The target is an archaeal aspartate/glutamate/uridylate kinase domain-containing protein: MKVIKIGGSLIDRAEEILKILKNEKVLIIPGGGVFADAVRDVYKNYNVGEREAHFMAIMAMNIFGIYLEGKGEISAREEPEGELPAILLPYRFIKDRDELPPTWDVTGDSITCYIGAELNAEEIILLKSVDGVFGDGGLINNIAASDLEITEQSVVDSFLPEVINKYKIRCRILNGREMKDLNYIFKGDKGTCINPDI

The starting binder is a nanobody: EVQLVESGGGLVQPGGSLRLSCTASGMDITYRSIGWYRQAPGNQRELAATISYDGDTKYADSVKGRFTISRDKNTVYLQMNSLKPEDTAVYYCHLLASTPYRRAVDYWGQGTQVTVSS

A model of the two together, with the target as the first chain:
């Protein structure tokens, strides 16, 4: 099976993306989007512990997942096992395993890649609102995880390189705003592929 | 406010040992990668040792086999054995961490001086 994150910034494209995926053997991971932004505001303003805020933000991914269920024909569930396609509500999966650092370094991208690694996914795709990672010569098609420049402007969370290298997995960043059909996603010639080192 | 406070530096003879400590406040470092850097006079700051969020350790070639990094709760230690004059430097505790609104913020301690001299 394939694991696909629908980034929270794609909330306005959810219905079209879900229509494209409705007959595919995919497990969909919701991003946090505006719901995770509310958690950030609460954390900043009300003295919430970092661990609690981390799990509140994962519950925000669950909220977006329920939104996605309502926009298409793909059912949400808390368990990864079962019929595909499906939307996985990640809170239970992550909380029960409790293996990722509960910090602001670990957000939807790392969580998605961790889930993909734990489920032995054939492919892990991160749908975002950008074309991928850019370097001096334009869009980078392939990059080693250690070569990712983690800065304030990074397109992925700061923990993602650790997940990729620890579990020896790869993932692909694709622009979900340019997604018109399955060839865009599965042909494998678009976006940025992030590979484990060596 | 996040603070990293180093201690345990001092003057030691060649072949001696020191144990550095770095205590964090304002952030739980038990889930984070954290490291020791050092800066000799006239040189750039260089990595000496890191301990990852899951306990894996890495060392610069110049200290491998002589230095050991470890963590206990919110304190990180650097055990330095078989010290050489070239180990003379200010040693800094460092971590990189994201906040809700700022990704990849660097946190540095004030440094602790290690001097290896007869």
């Amino acid at each position: 099976m394939k694991v696909i994150k629908i980034g929270g910034s794609l909330i306005d494209r959810a219905e079209e993306i879900l229509k494209i995926l409705k007959n595919e053997k995919v497990l969909i991971i919701p991003g946090g989007g505006v719901f995770a932004d509310a958690v950030r505001d609460v954390y900043k303003n009300y003295n919430v512990g970092e661990r609690e805020a981390h799990f509140m933000a994962i519950m925000a991914m669950n909220i977006f997942g329920i939104y996605l269920e309502g926009k298409g024909e793909i059912s949400a569930r808390e368990e990864p096992e079962g019929e595909l396609p499906a939307i996985l509500l990640p809170y239970r999966f992550i909380k029960d395993r409790d293996e990722l650092p509960p910090t602001w370094d670990v957000t939807g991208d790392s969580i998605t890649c961790y889930i993909g690694a734990e489920l032995n996914a054939e492919e892990i795709i991160l749908l975002k609102s950008v074309d991928g990672v850019f370097g001096d010569g334009g869009l980078i098609n392939n990059i080693a995880a250690s070569d990712l420049e983690i800065t304030e402007q990074s397109v992925v969370d700061s923990f993602l390189p650790e997940v990729i290298n620890k579990y020896k997995i790869r993932c692909r960043i694709l622009n979900g705003r340019e997604m018109k059909d399955l060839n865009y996603i599965f042909k494998g010639d678009k976006g940025t592929c992030i590979n484990p080192d060596i | 406010e996040v603070q990293l406070v180093e201690s345990g530096g001092g003057l030691v003879q060649p072949g001696g040992s020191l144990r550095l400590s770095c205590t964090a406040s304002g952030m739980d470092i038990t889930y984070r990668s954290i490291g020791w850097y050092r800066q000799a006079p006239g040189n750039q700051r260089e990595l000496a040792a890191t301990i990852s969020y899951d306990g894996d350790t890495k060392y610069a070639d110049s200290v491998k086999g002589r230095f050991t990094i470890s963590r206990d709760k919110n304190t990180v230690y650097l055990q330095m054995n078989s010290l050489k004059p070239e180990d003379t430097a200010v040693y800094y505790c460092h971590l990189l961490a994201s906040t809700p609104y700022r990704r990849a913020v660097d946190y540095w301690g004030q440094g602790t001086q290690v001097t290896v001299s007869s």

The site spans target helices and loops, mixing acidic residues (E50, D105, E152, E162) with nonpolar ones (P101, P102, W104, F159). All three of the binder's CDR loops reach it. Numbering is sequential along each chain, with no antibody scheme. All structures and binding changes here are computed, not measured.

Q: Claim: the R32->L/A104->R variant and the starting design bind about equally. True or false?

A: False; predicted binding is worse. In CDR1, leucine still touches target T103 but cannot keep arginine's salt bridges to E50 and D105. In CDR3, position 104 trades target I150 and T151 for S158, while binder R102 loses its bridge to target E152. Either replacement could be responsible.

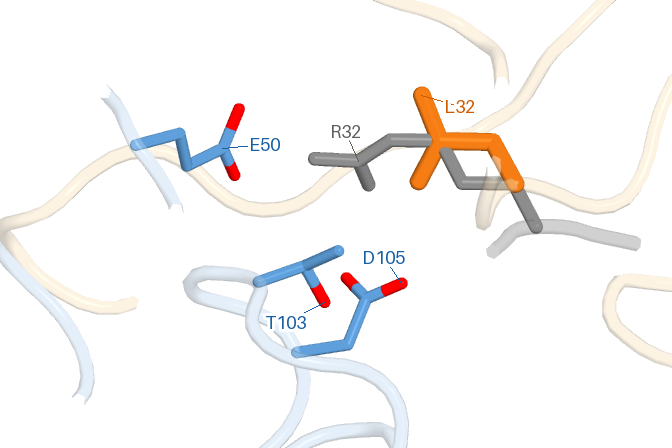
R32->L, with the old side chain gray, the new one orange, and target E50, T103 and D105 blue. Here and below, any dashes link polar atoms that lie close in one sampled model; only those that persist from model to model count as bonds in the text.

Q: Is S52->G/P100->V/R103->K likely to strengthen binding?

A: No, it is predicted to be neutral. Binder position 52 makes no lasting contact either way. Valine, compact and nonpolar like proline, fits against the same target R40, Y43 and W104. Lysine keeps some of arginine's contacts. The starting design stays.

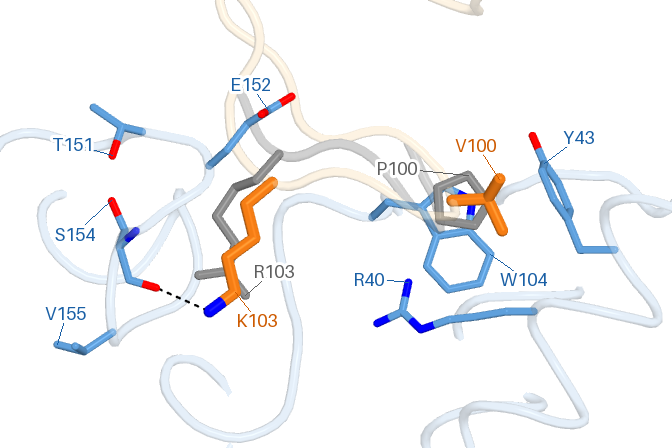
P100->V and R103->K beside target R40, Y43, W104, E152 and S154.

Q: Would the S33->R variant bind less well than the starting design?

A: No, about as well in the model. Despite its length and positive charge, this CDR1 arginine only grazes target E162, as serine does. It is set aside.

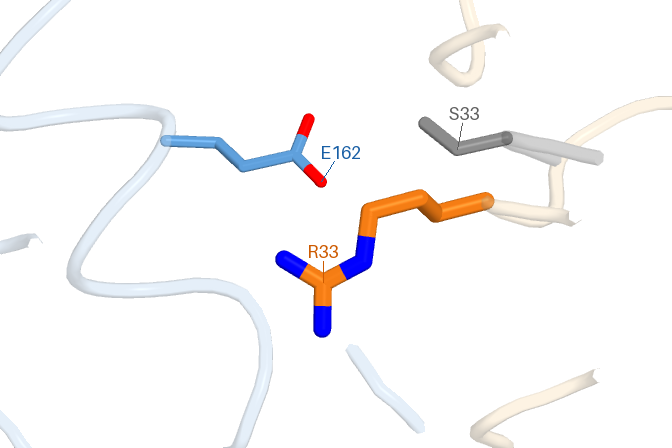
S33->R near target E162.

Q: Is it correct that S98->K/R103->E outperforms the starting design?

A: Incorrect; predicted binding is far worse, and the variant cannot be placed reliably. Binder S98 ordinarily hydrogen-bonds to target D105 and S158, and binder R103 lies against target E152. Lysine may crowd the first spot, and glutamate may be repelled at the second.

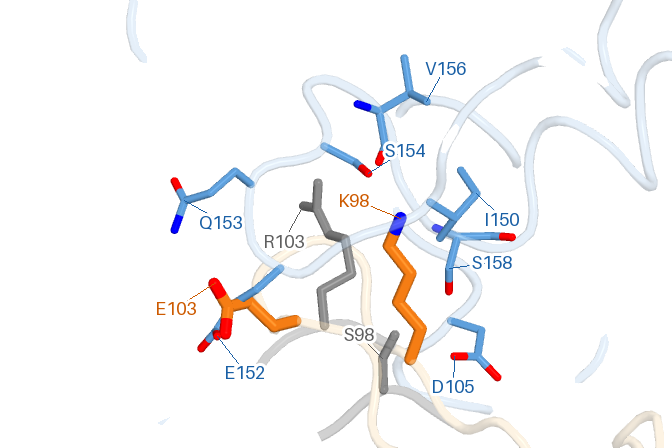
S98->K/R103->E overlaid on the earlier pose, near target D105, E152 and S158.

Q: Following Y31->L/S33->R, how does binding compare with the starting design?

A: It is predicted to improve, making this the best design so far. Position 31 shifts from target P101 and P102 to P102 and T103, and binder R33 now forms a salt bridge with target E162. Since S33->R alone is neutral, leucine appears to matter, perhaps by letting CDR1 settle where that bridge can form.

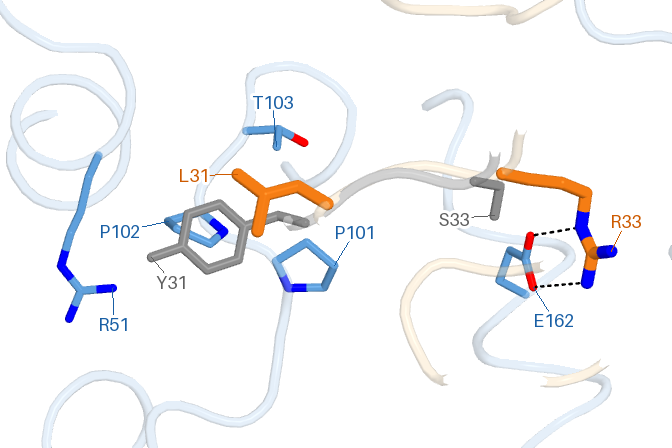
Y31->L/S33->R with target P101, P102, T103 and E162.

Q: Could L31->R/Y53->H/Y101->E give the binder a tighter hold?

A: No, the expected hold is far looser, with no dependable bound structure. The original residues rest against target P102 and T103, P101 and F159, and K44, respectively. Charged or smaller polar substitutes may spoil this packing.

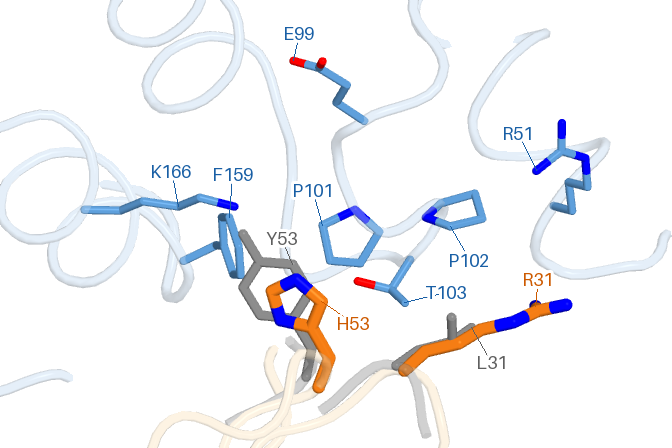
L31->R and Y53->H overlaid on the earlier pose, near target P101, P102, T103 and F159.

Q: Claim: Y53->F/A97->G binds about as well as the best design so far. True or false?

A: False; computed binding is weaker. In CDR2, phenylalanine keeps contact with target P101 and F159 but lacks the hydroxyl that bonds to K166. Glycine, like alanine, only brushes target D105, though it may loosen CDR3.

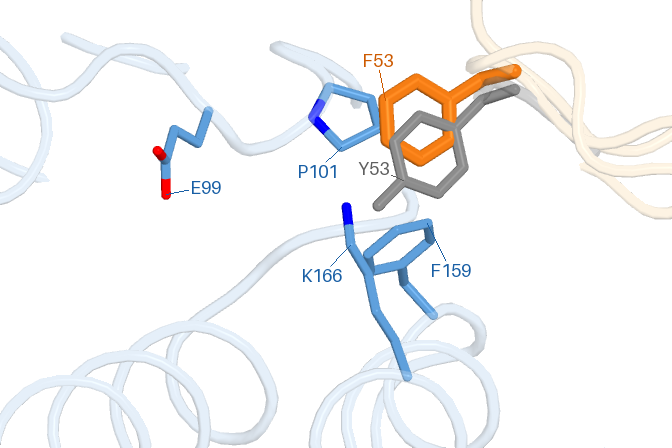
Y53->F among target E99, P101, F159 and K166.

Q: Is R32->N likely to strengthen binding?

A: No, it is predicted to weaken it greatly. Asparagine offers a hydrogen bond to target D105 in place of salt bridges to E50 and D105 and packing against T103. This lone replacement suggests that the acidic patch favors both arginine's charge and its reach.

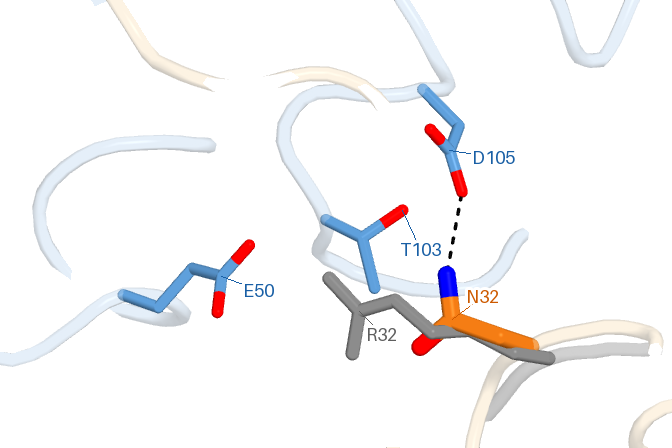
R32->N beside target E50, T103 and D105.

Q: Would R103->K bind less well than the best design so far?

A: No, about as well, by prediction. Lysine still touches target S154 but gives up E152 and the hydrogen bonds to the S154 and V156 backbone, while binder Y101 gains one to target R40. Arginine's particular contacts seem dispensable, but the variant is not adopted.

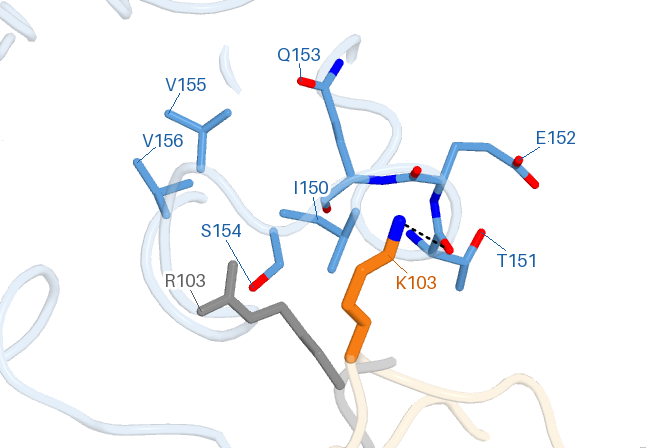
R103->K along the target loop from I150 to V156.

Q: Is it correct that R32->P/T99->D outperforms the best design so far?

A: Incorrect; modelled binding is far poorer, and no convincing complex emerges. Proline removes the arginine that pairs with target E50 and D105 and may distort CDR1. Aspartate adds negative charge where threonine skims target W104, next to acidic D105.

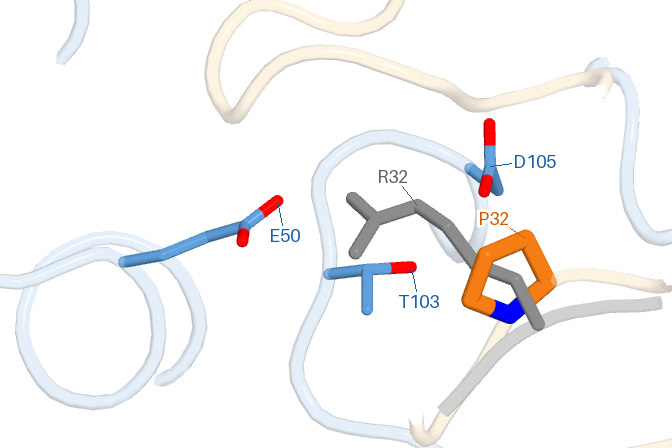
R32->P overlaid on the earlier pose, near target E50, T103 and D105.

Q: Following D54->F, how does the binder compare with the best design so far?

A: It is predicted to bind better, and F54 is carried forward. A salt bridge to target K166 gives way to a ring lying against F159, E162 and K166. Binder Y53 also swaps its hydrogen bond with target K166 for bonds with E99 and E162. Covering this surface appears to be worth more than the charge pair.

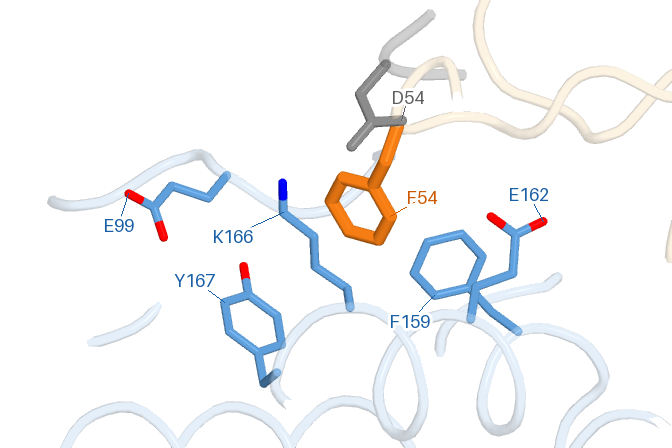
D54->F among target F159, E162, K166 and Y167.

Q: Could F54->N/S98->N tighten the hold?

A: No, the computed hold is much looser. Binder N54 forfeits the ring's packing and scarcely reaches target K166. Binder N98 stays against target W104 and D105 and bonds to the W104 backbone, but loses serine's side-chain bonds to D105 and S158. Both losses may contribute.

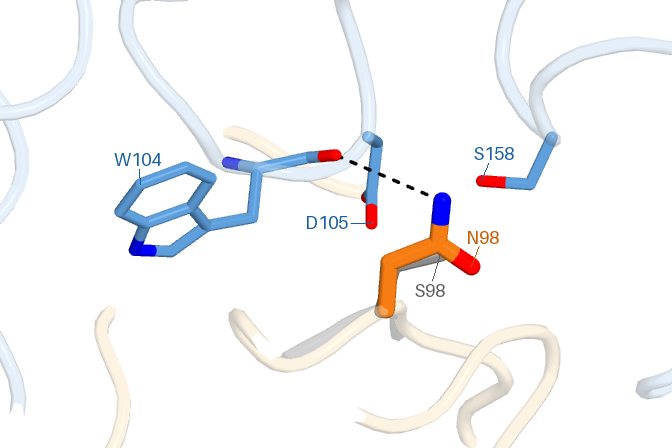
S98->N beside target W104, D105 and S158.

Q: Claim: R33->D/Y101->Q and the best design so far bind about equally. True or false?

A: False; the variant is expected to bind worse. Aspartate turns the salt bridge with target E162 into a meeting of like charges. Glutamine keeps none of tyrosine's contacts with R40, D41 and K44 on the target helix.

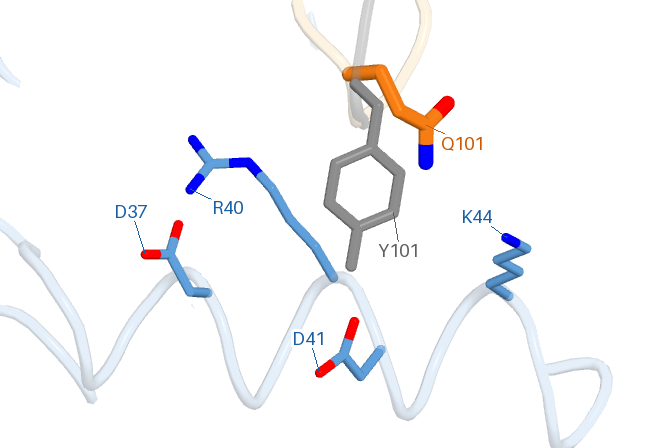
Y101->Q near target D37, R40, D41 and K44.

Q: Is L31->Y/F54->W/Y101->V likely to strengthen binding?

A: No, predicted binding weakens. Tryptophan adds contacts with target Y167 and E99, but neighboring binder Y53 loses its own with target E99, F159 and E162. Valine nearly lets go of the target helix around K44. These losses may outweigh whatever the larger ring offers.

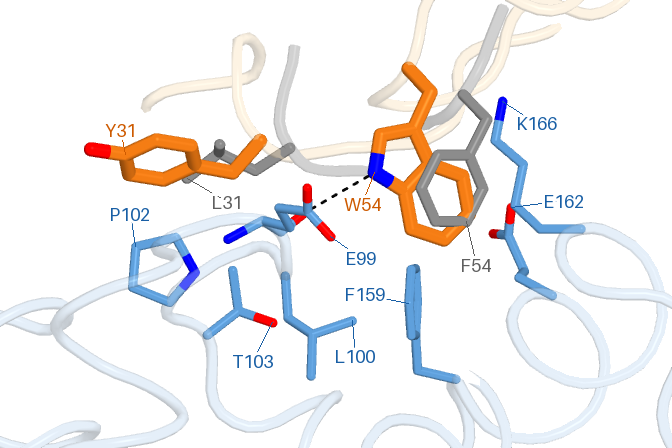
L31->Y and F54->W with target E99, P102, T103, F159 and K166.

Q: Would L31->Y/R103->L bind less well than the best design so far?

A: Yes, less well in the model. Tyrosine touches the same target residues as binder L31. At 103, leucine finds new packing along the target loop, but the hydrogen bonds to the S154 and V156 backbone vanish. Lysine can lose those without penalty, so the missing positive charge or the bulkier residue 31 may matter more.

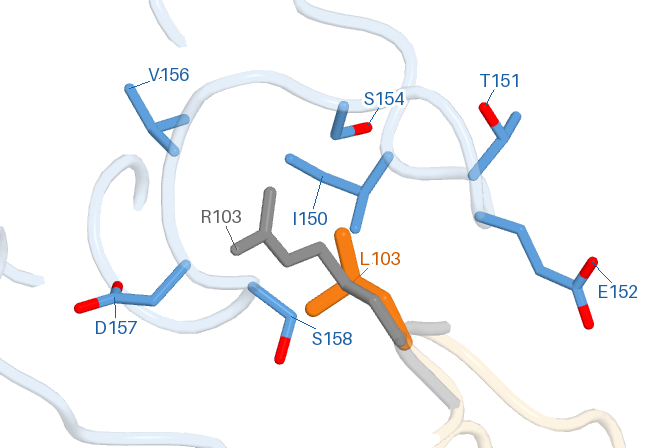
R103->L beside target I150, E152, S154, V156 and D157.

Q: Is it correct that R33->A/Y53->R/S98->A outperforms the best design so far?

A: Incorrect; it is predicted to bind far worse, and its placement is uncertain. The alanines cannot supply the salt bridge to target E162 or the side-chain bonds to D105 and S158. Arginine probably also suits the nonpolar target L100, P101 and F159 less than tyrosine does.

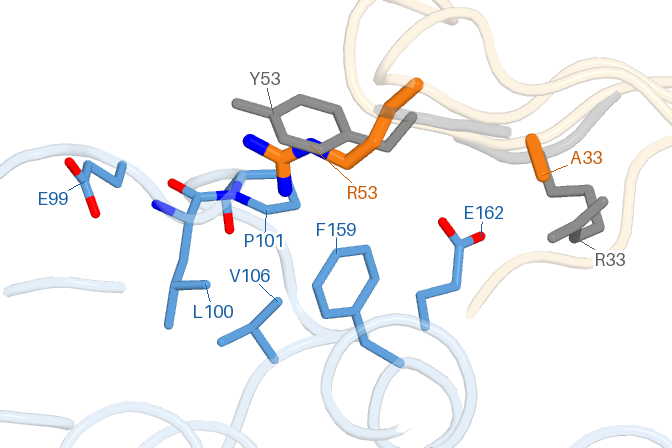
R33->A and Y53->R overlaid on the earlier pose, near target L100, P101, F159 and E162.

Q: Following S52->G/R103->K/D106->S, how does the binder compare with the best design so far?

A: Predicted binding is better, and all three replacements are kept. The contacts do not explain why. Lysine retains most of arginine's interactions, position 52 still hardly meets target E162, and position 106 has no stable partner. Binder D56 even comes close to the like charge of target E162.

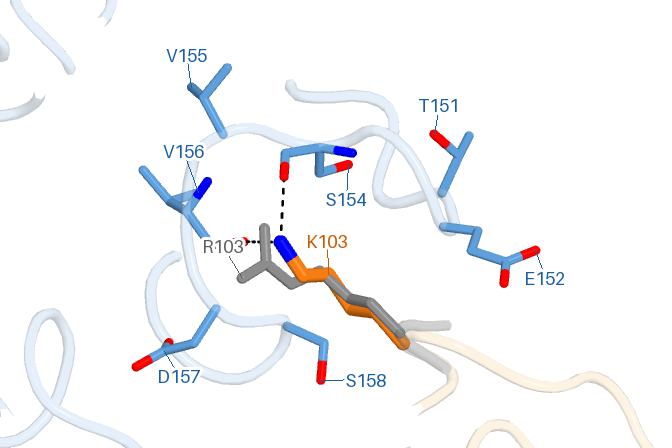
R103->K beside target E152, S154 and V156.

That variant is the best overall, predicted to bind far better than the start through a confidently modelled interface. It carries Y31->L/S33->R/S52->G/D54->F/R103->K/D106->S: EVQLVESGGGLVQPGGSLRLSCTASGMDITLRRIGWYRQAPGNQRELAATIGYFGDTKYADSVKGRFTISRDKNTVYLQMNSLKPEDTAVYYCHLLASTPYRKAVSYWGQGTQVTVSS

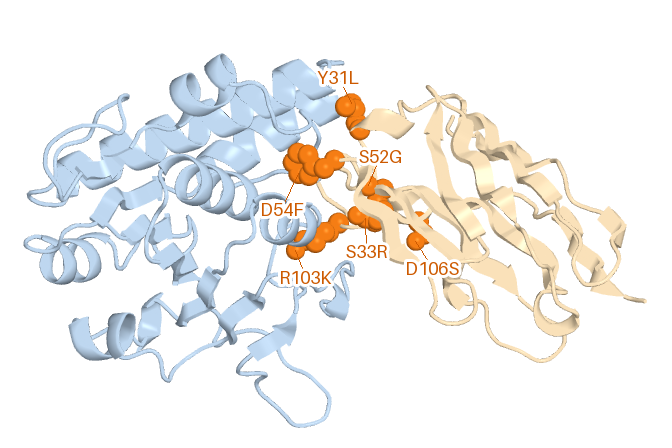
The final complex, with the target pale blue, the binder pale orange, and side chains that differ from the start as orange spheres.

Against this target, the predictions favor positive charges facing the acidic residues and nonpolar side chains covering the surface between them. In CDR1, that means arginines at 32 and 33 for target E50 and E162, with leucine at 31 against the prolines. In CDR2, it means tyrosine at 53 and phenylalanine at 54 around target F159. In CDR3, they favor a small hydrogen-bonding serine at 98, compact proline or valine at 100, tyrosine at 101, and basic residues at 102 and 103 near target E152.

They disfavor removing binder R32 and, judging from combined replacements, putting acids at 33 or 103, enlarging S98, or giving up the aromatic rings at 53, 54 and 101.